Mutations in a nanobody against a Streptomyces killer toxin-like protein

The target is the Streptomyces killer toxin-like beta/gamma crystallin domain-containing protein.

Target sequence: MKLNRYLSTVGTAAVLLTGMGSAPAQAQDYGFGCINPGGAAIYTVCEMGIHLGGGESVEVDLHESGGYPVHVCVEPAGGGWDLGCAWMVPGSRAKVATNTTGYTRSVQLIVDTNALVDVRVAGVYRKVA

Starting nanobody, numbered sequentially along the chain: EVQLVESGGGLVQPGGSLRLSCTASGMTSDNFIWGWYRQAPGNQRELAATINPFGSTDYADSVKGRFTISRDKNTVYLQMNSLKPEDTAVYYCHLKVFLPGGGRVDYWGQGTQVTVSS

Structure prediction before any mutation:
């Protein structure tokens, strides 16, 4: 069954599209957004204060990146060795990193691009077991 | 240790072409971004072109349509066509390596002079 076209065409589709002002049970999905500056090979911290329990992973859905691939990493708060990274494009999902320790760590989500222009990067992340 | 060596610079008349090359030795990863930077006298170094591991490229507006970045194995190229006097600069290849254990390391070549003059 082709899954997604029937959601957009019926009068009750407005009900299916009424997510505006509604807060469905998405307690595990967290939005993020940032501007990655162009012209320099610098990274951007797009989300801080992620408390990642032992054995948990950060999964990312990338929604926007201005048509540029994005290198997405999770690293300890304050810097240090990345827990993991993935190259992503809009519409993709990746498990970027796993906390392999037995204790909760404070981590942050960072991005890099090869763009020469400022790139708006946006999506959601979630913590998964 | 990664080392970058540029070649292909020189003197050319306006409207001419040059092809720059940069070869990396000591590479142990394929997760990196190549860049070509340039620096004209009295100016800051500026990024002209990049290419990522998937072959996705980007260019400064001042060189779009005239310059083409490409790669083959451990060598990156910059094909420069329709050269203008304002393209006169020292061109540096740049490599940003994403380490498997985390972190980012930048490597720079020594630079190669490109002079566009009649």
């Amino acid at each position: 069954m082709k899954l997604n076209r029937y959601l957009s065409t019926v009068g009750t589709a407005a009900v299916l599209l009424t997510g505006m002002g509604s807060a469905p049970a998405q307690a595990q999905d967290y939005g993020f957004g940032c501007i990655n500056p162009g012209g320099a090979a610098i990274y951007t911290v797009c989300e801080m204060g992620i408390h990642l329990g032992g054995g948990e992973s950060v999964e990312v859905d990338l929604h926007e990146s201005g048509g540029y691939p994005v290198h997405v990493c999770v690293e300890p708060a304050g810097g240090g060795w990345d827990l993991g990274c993935a190259w992503m494009v809009p519409g993709s999902r990746a498990k970027v990193a796993t906390n392999t320790t037995g204790y909760t760590r404070s981590v942050q989500l960072i991005v890099d691009t090869n763009a020469l222009v400022d790139v708006r990067v946006a999506g959601v992340y979630r913590k998964v077991a | 240790e990664v080392q970058l060596v540029e070649s292909g610079g020189g003197l050319v008349q306006p409207g001419g072409s040059l092809r720059l090359s940069c070869t990396a030795s000591g590479m142990t990863s394929d997760n990196f971004i190549w860049g070509w930077y340039r620096q004209a006298p009295g100016n800051q170094r500026e990024l002209a072109a990049t290419i990522n591991p998937f072959g996705s490229t980007d260019y400064a507006d001042s060189v779009k349509g005239r310059f083409t970045i490409s790669r083959d194995k451990n060598t990156v190229y910059l094909q420069m066509n329709s050269l203008k006097p304002e393209d006169t600069a020292v061109y540096y290849c740049h490599l940003k390596v994403f380490l498997p254990g985390g972190g980012r390391v930048d490597y720079w070549g020594q630079g190669t002079q490109v002079t566009v003059s009649s």

All structures and binding effects described here are computed, not measured.

The first mutant combines I33R, D58E and G102L. In the binder, Ile33 of CDR1 rests on target Trp87 and Asn114, Asp58 of CDR2 touches target Ala115 and hydrogen-bonds to Tyr68 and the Leu116 backbone, and Gly102 of CDR3 grazes target Trp81 and Asp82. The prediction is a large loss of binding. No reliable bound arrangement emerges, and no one mutation can be blamed. The starting design remains the parent sequence.

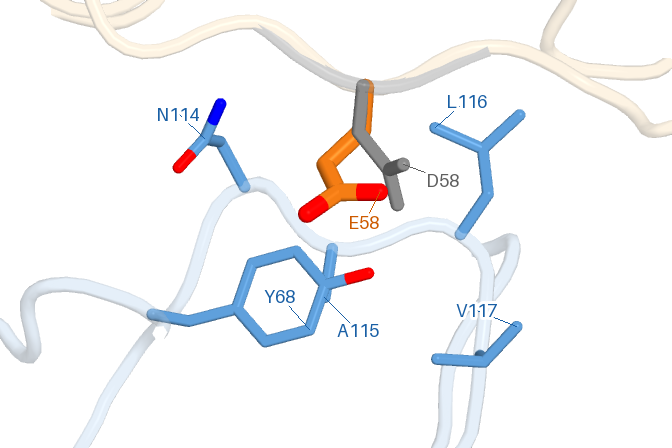
D58E overlaid on the parent's pose, with the old side chain gray, the new one orange, and target Tyr68, Asn114, Ala115, Leu116 and Val117 blue. Dashes in these pictures mark polar contacts in a single prediction; the text follows the consensus of the predictions, so the two can differ.

K96G removes a CDR3 side chain that lies against target Ala41 and forms a salt bridge with Asp112. The mutant is modelled as a much poorer binder and is dropped. Its position on the target is uncertain, but glycine presumably leaves a gap and deprives target Asp112 of a polar partner.

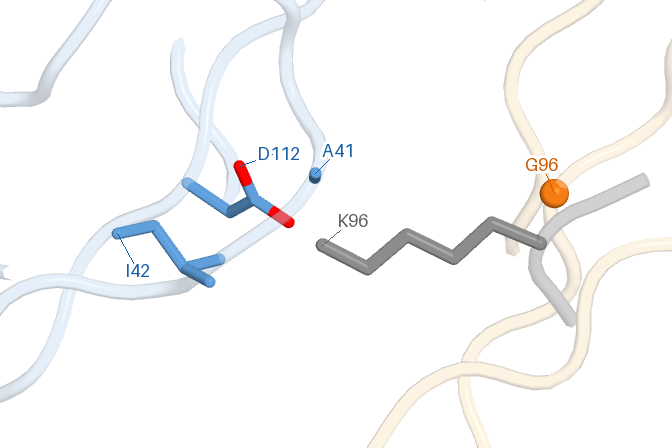
K96G beside target Ala41, Ile42 and Asp112.

F98E replaces a CDR3 ring that sits against target His71, Trp87 and Asp112. The computed effect is strongly unfavorable, and the parent sequence stays. The complex cannot be modelled with confidence. Glutamate probably both forfeits the aromatic packing and brings a like charge close to target Asp112.

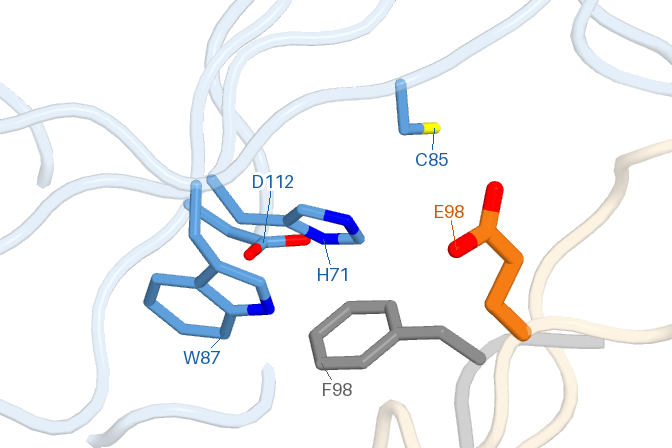
F98E with target His71, Cys85, Trp87 and Asp112.

N31H alters a CDR1 residue that hydrogen-bonds to target His71 and Trp87. With this mutation the predicted interaction is severely undermined, so Asn31 stays. There are no dependable new contacts to inspect, though the bulkier ring may be unable to reproduce the amide's bonding geometry.

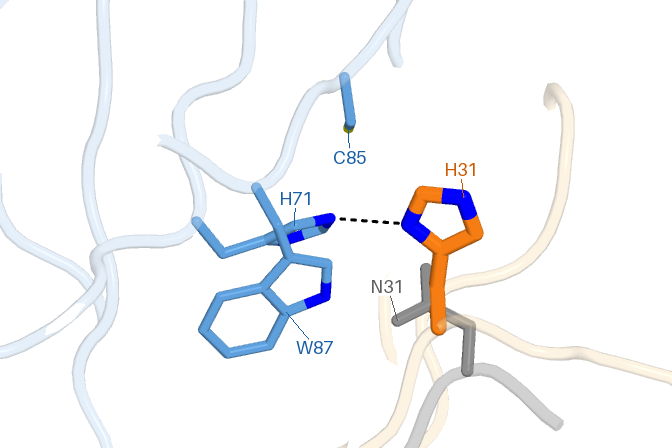
N31H near target His71, Cys85 and Trp87.

I51F, F98V and G101Y come together. Binder Ile51 in CDR2 only brushes target Asn114, Phe98 lies on target His71, Trp87 and Asp112, and Gly101 in CDR3 skims target Trp81 and Asp82. Were these mutations adopted, the target would be expected to be held far more weakly, and none is kept. The mutant finds no convincing placement. Losing the Phe98 ring is a plausible cause, given F98E, but either added ring could also interfere.

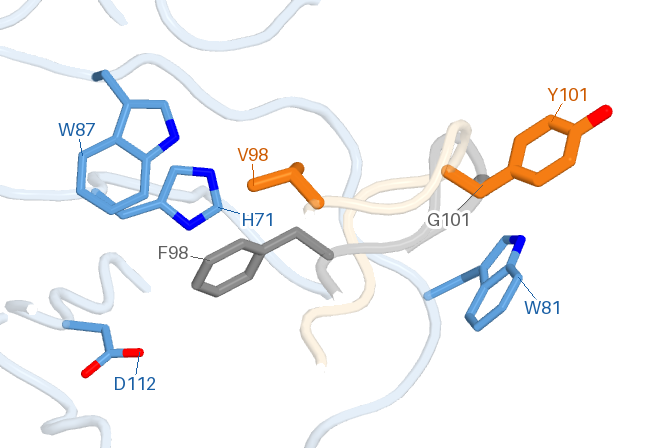
F98V and G101Y with target His71, Trp81, Trp87 and Asp112.

F98D puts a short acid in place of the same ring beside target His71, Trp87 and Asp112. It is predicted to reduce affinity sharply, and Phe98 is retained. As with glutamate, no trustworthy complex results, which suggests that a carboxylate is ill suited to this aromatic and acidic patch at either length.

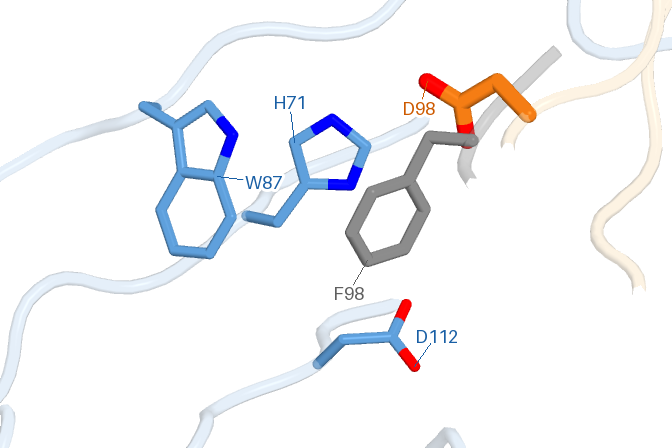
F98D overlaid on the parent's pose, with target His71, Trp87 and Asp112.

The next mutant carries N31G, T50S and R104S. Binder Asn31 bonds to target His71 and Trp87, while Thr50 in CDR2 touches target Leu116 and hydrogen-bonds to the backbone and side chain of Asn114. Arg104 in CDR3 leans on target Tyr43 and forms salt bridges with Asp82 and Asp112. The predicted result is a large loss, and the set is discarded. The binding mode is unresolved. Serine cannot replace arginine's salt bridges, but all three side chains shrink and may share the cost.

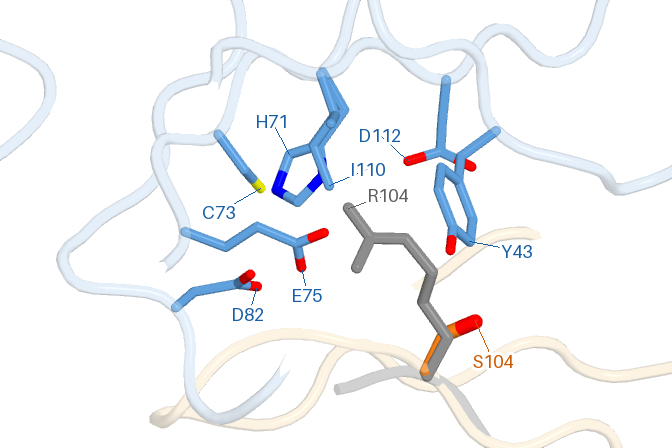
R104S overlaid on the parent's pose, among target residues including Tyr43, Glu75, Asp82 and Asp112.

Y59F removes the hydroxyl from a CDR2 residue in marginal contact with target Leu116. The mutant is modelled as a weaker binder, so Tyr59 remains. It has no secure placement, and the original light contact does not explain the loss.

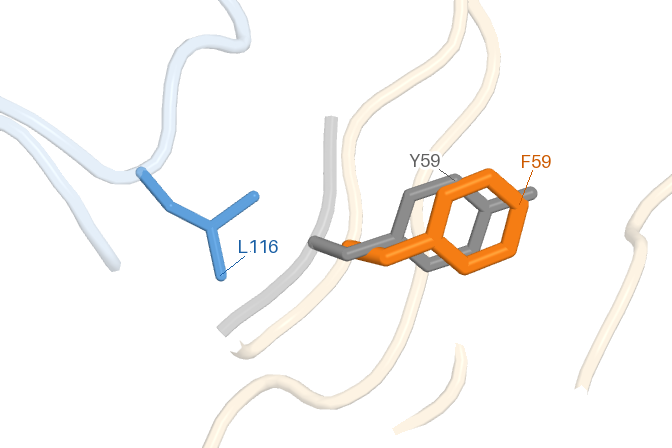
Y59F beside target Leu116.

T50L, P53M and S56L all fall in CDR2. Binder Thr50 bonds to target Asn114 and touches Leu116, Pro53 rests on target Trp87, and Ser56 meets target Pro69 while its backbone bonds to Asn114. The computed verdict is strongly unfavorable, leaving the parent sequence unchanged. No clear complex forms in the model. The larger side chains may crowd the hydrogen bonds around target Asn114, though their effects cannot be separated.

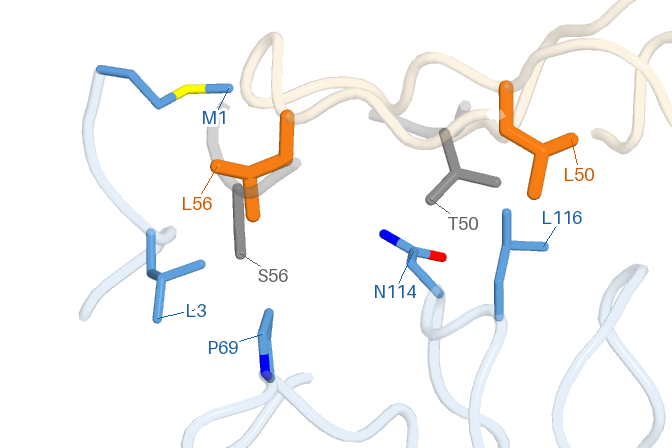
T50L and S56L with target residues including Pro69, Asn114 and Leu116.

S56R alone changes the serine that touches target Pro69 and bonds through its backbone to Asn114. The interaction is predicted to be badly undermined, and Ser56 stays. New contacts cannot be assigned reliably. Arginine, like leucine in the previous mutant, may be too large to let the backbone approach closely.

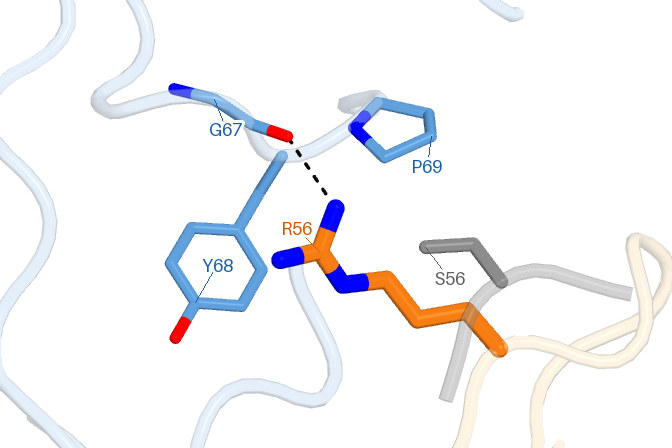
S56R near target Gly67, Tyr68 and Pro69.

K96Y exchanges the CDR3 lysine that touches target Ala41 and pairs with Asp112. With this mutation the target is expected to be held more tightly, and the mutant becomes the parent sequence. Tyr96 lies against both target residues and hydrogen-bonds to Asp112. A positive charge thus appears dispensable here: the ring probably fills space that glycine leaves empty, while the hydroxyl still gives the acid a partner.

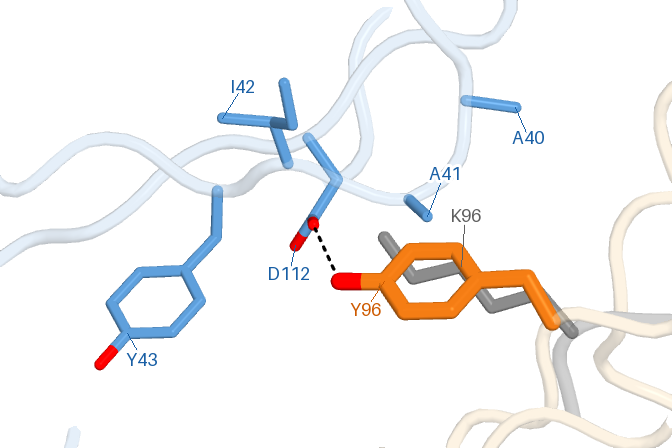
K96Y with target Ala40, Ala41, Ile42, Tyr43 and Asp112.

I33V, N52F and D58E are made on this new parent. Binder Ile33 and CDR2 residue Asn52 both contact target Trp87 and Asn114, and Asp58 bonds to target Tyr68 and the Leu116 backbone. The combination is predicted to reduce affinity greatly and is set aside. It gives no credible docked structure. D58E also appears in the first mutant, so its extra length is suspect, but it is never tested alone.

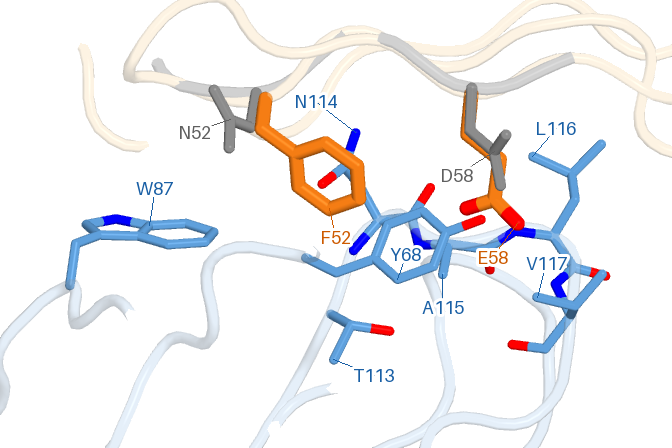
D58E and N52F overlaid on the parent's pose, with target residues including Tyr68, Trp87, Asn114 and Leu116.

N52W enlarges the CDR2 residue lying against target Trp87 and Asn114. The prediction is a loss of binding, and Asn52 is kept. Trp52 touches target Tyr68, Pro69, Trp87, Thr113 and Ala115 and bonds to the Thr113 backbone, while binder Tyr37 gains a bond to the backbone of target Gly39. However, binder Thr50 loses its hydrogen bonds to target Asn114 and its contact with Leu116. The broader contact apparently fails to repay the disruption around Asn114.

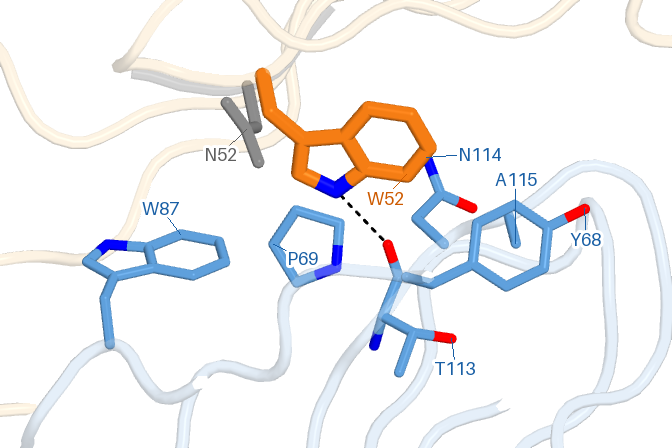
N52W among target Tyr68, Pro69, Trp87, Thr113, Asn114 and Ala115.

D58L replaces the CDR2 acid that nestles against target Tyr68, Ala115 and Leu116 and bonds to Tyr68 and the Leu116 backbone. The mutant is modelled as a severely compromised binder and is dropped. Its placement is uncertain. Leucine is similar in size but its side chain cannot accept hydrogen bonds, so those bonds likely matter despite the hydrophobic neighbors.

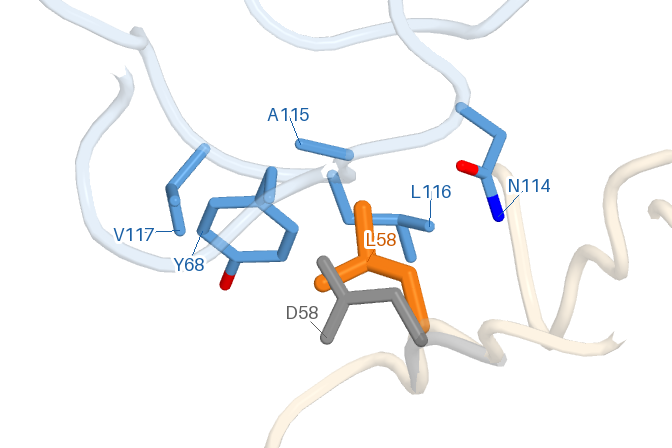
D58L overlaid on the parent's pose, with target Tyr68, Asn114, Ala115, Leu116 and Val117.

F54L changes a CDR2 ring that rests on target Trp87. The computed effect is favorable, and the mutation joins K96Y in the parent sequence. Leu54 keeps the Trp87 contact and also reaches target Pro69, suggesting that a branched aliphatic side chain fits between them better than a flat ring.

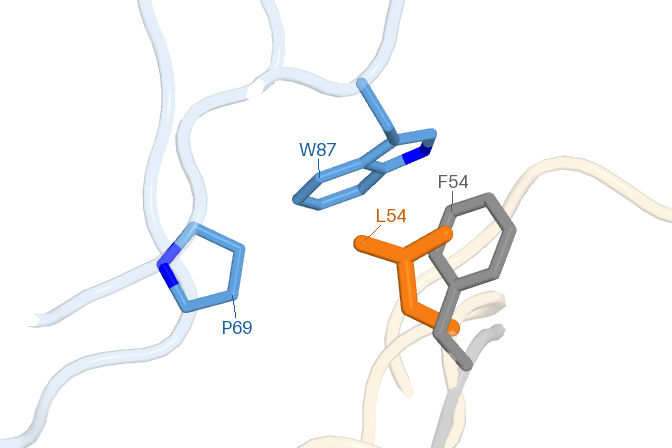
F54L with target Pro69 and Trp87.

G101S, V105E and D106H alter CDR3, where Gly101 grazes target Trp81 and Asp82 and binder Val105 and Asp106 make no lasting target contact. Together they are predicted to reinforce the interaction, and all three enter the parent sequence. Ser101 now sits against target Trp81 and His106 against target Ala41, while Glu105 has no steady partner. Either new contact may help, as may removing the acid at 106, but none of the mutations is isolated.

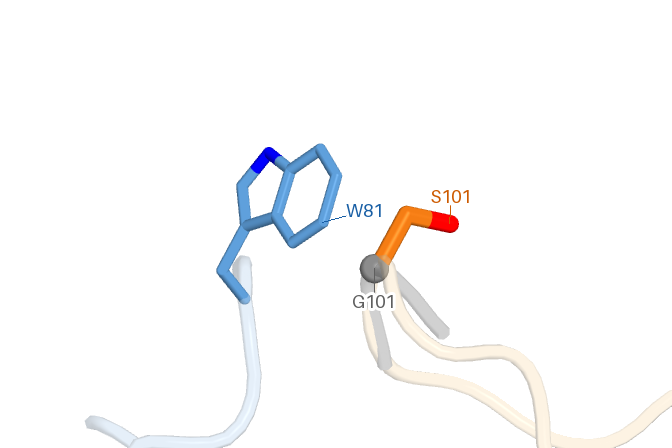
G101S beside target Trp81.

Y96F, L99S and G102N also lie in CDR3. In the current parent, Tyr96 contacts target Ala41 and hydrogen-bonds to Asp112 and the Tyr43 backbone. Binder Leu99 brushes target Asp82, and Gly102 skims target Gly80, Trp81 and Asp82. With these mutations the target is expected to be held more weakly, so they are not adopted. Phe96 keeps only the Ala41 contact, Ser99 has no stable contact, and Asn102 just reaches target Trp81. Binder Ser101 trades its packing on Trp81 for a backbone hydrogen bond. The missing Tyr96 hydroxyl is the likeliest cause, although the other mutations may contribute.

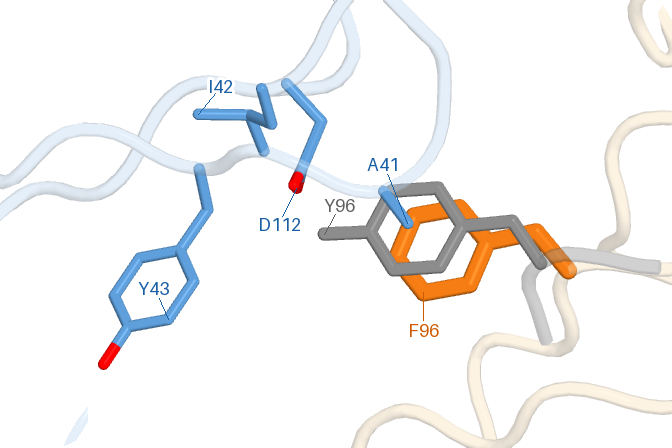
Y96F with target Ala41, Ile42, Tyr43 and Asp112.

H106I replaces the CDR3 histidine lying against target Ala41. The change is predicted to be roughly neutral for affinity, and the parent sequence keeps His106. Ile106 still touches Ala41. Elsewhere, binder Leu47 gains contact with target Ala40 and binder Gly102 forms a backbone-to-backbone bond with target Asp82, while Tyr96 loses its bond to target Tyr43 and Phe98 its contact with target Trp87. These shifts may offset one another, and histidine itself does not seem essential.

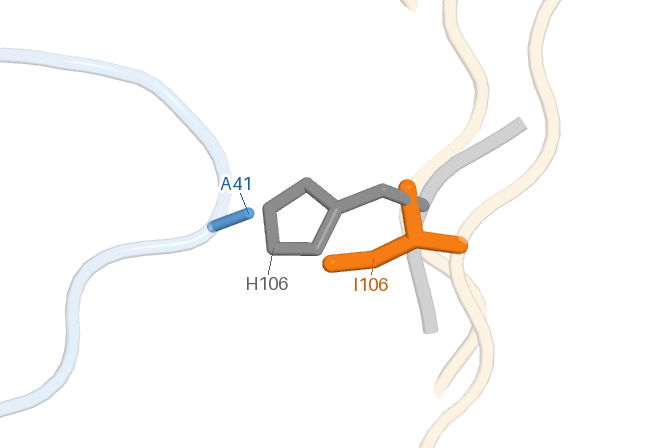
H106I beside target Ala41.

The best design overall carries F54L, K96Y, G101S, V105E and D106H. It is predicted to bind far better than the starting nanobody, with a confidently modelled interface.

Final sequence: EVQLVESGGGLVQPGGSLRLSCTASGMTSDNFIWGWYRQAPGNQRELAATINPLGSTDYADSVKGRFTISRDKNTVYLQMNSLKPEDTAVYYCHLYVFLPSGGREHYWGQGTQVTVSS

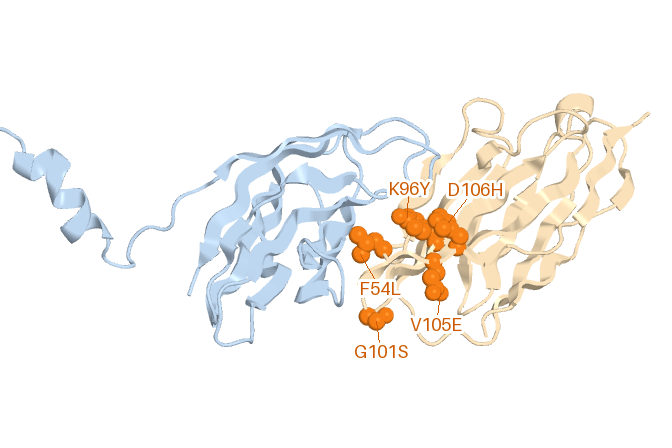
The whole final complex, with the target pale blue, the binder pale orange and side chains that differ from the start as orange spheres.

The predictions favor a binder that meets the target's Asn114 to Leu116 loop, and nearby Tyr68 and Pro69, with compact polar CDR2 residues: Thr50, Asn52, Ser56 and Asp58. Framework Leu47 adds contact with target Gly39 and Leu116. Around target Trp87 they favor nonpolar packing from binder Ile33, Pro53, Leu54 and Phe98, with Asn31 supplying hydrogen bonds. On the target's acidic side, they favor binder Tyr96 as a space-filling hydrogen-bond donor to Asp112, and retain binder Arg104 paired with Asp82 and Asp112. At the margins, binder Ser101 meets target Trp81, and either histidine or isoleucine at binder position 106 covers target Ala41.

In the binder, the predictions argue against acids at 98, glycine at 96, histidine at 31, bulky residues at 52 or 56, leucine at 58 and phenylalanine at 59. The case against glutamate at 58, phenylalanine at 96 and changes at 33, 50, 53 or 104 is less certain, because it rests on combined mutations. Added contact appears most useful when it leaves the hydrogen bonds to target Asn114 and Asp112 intact.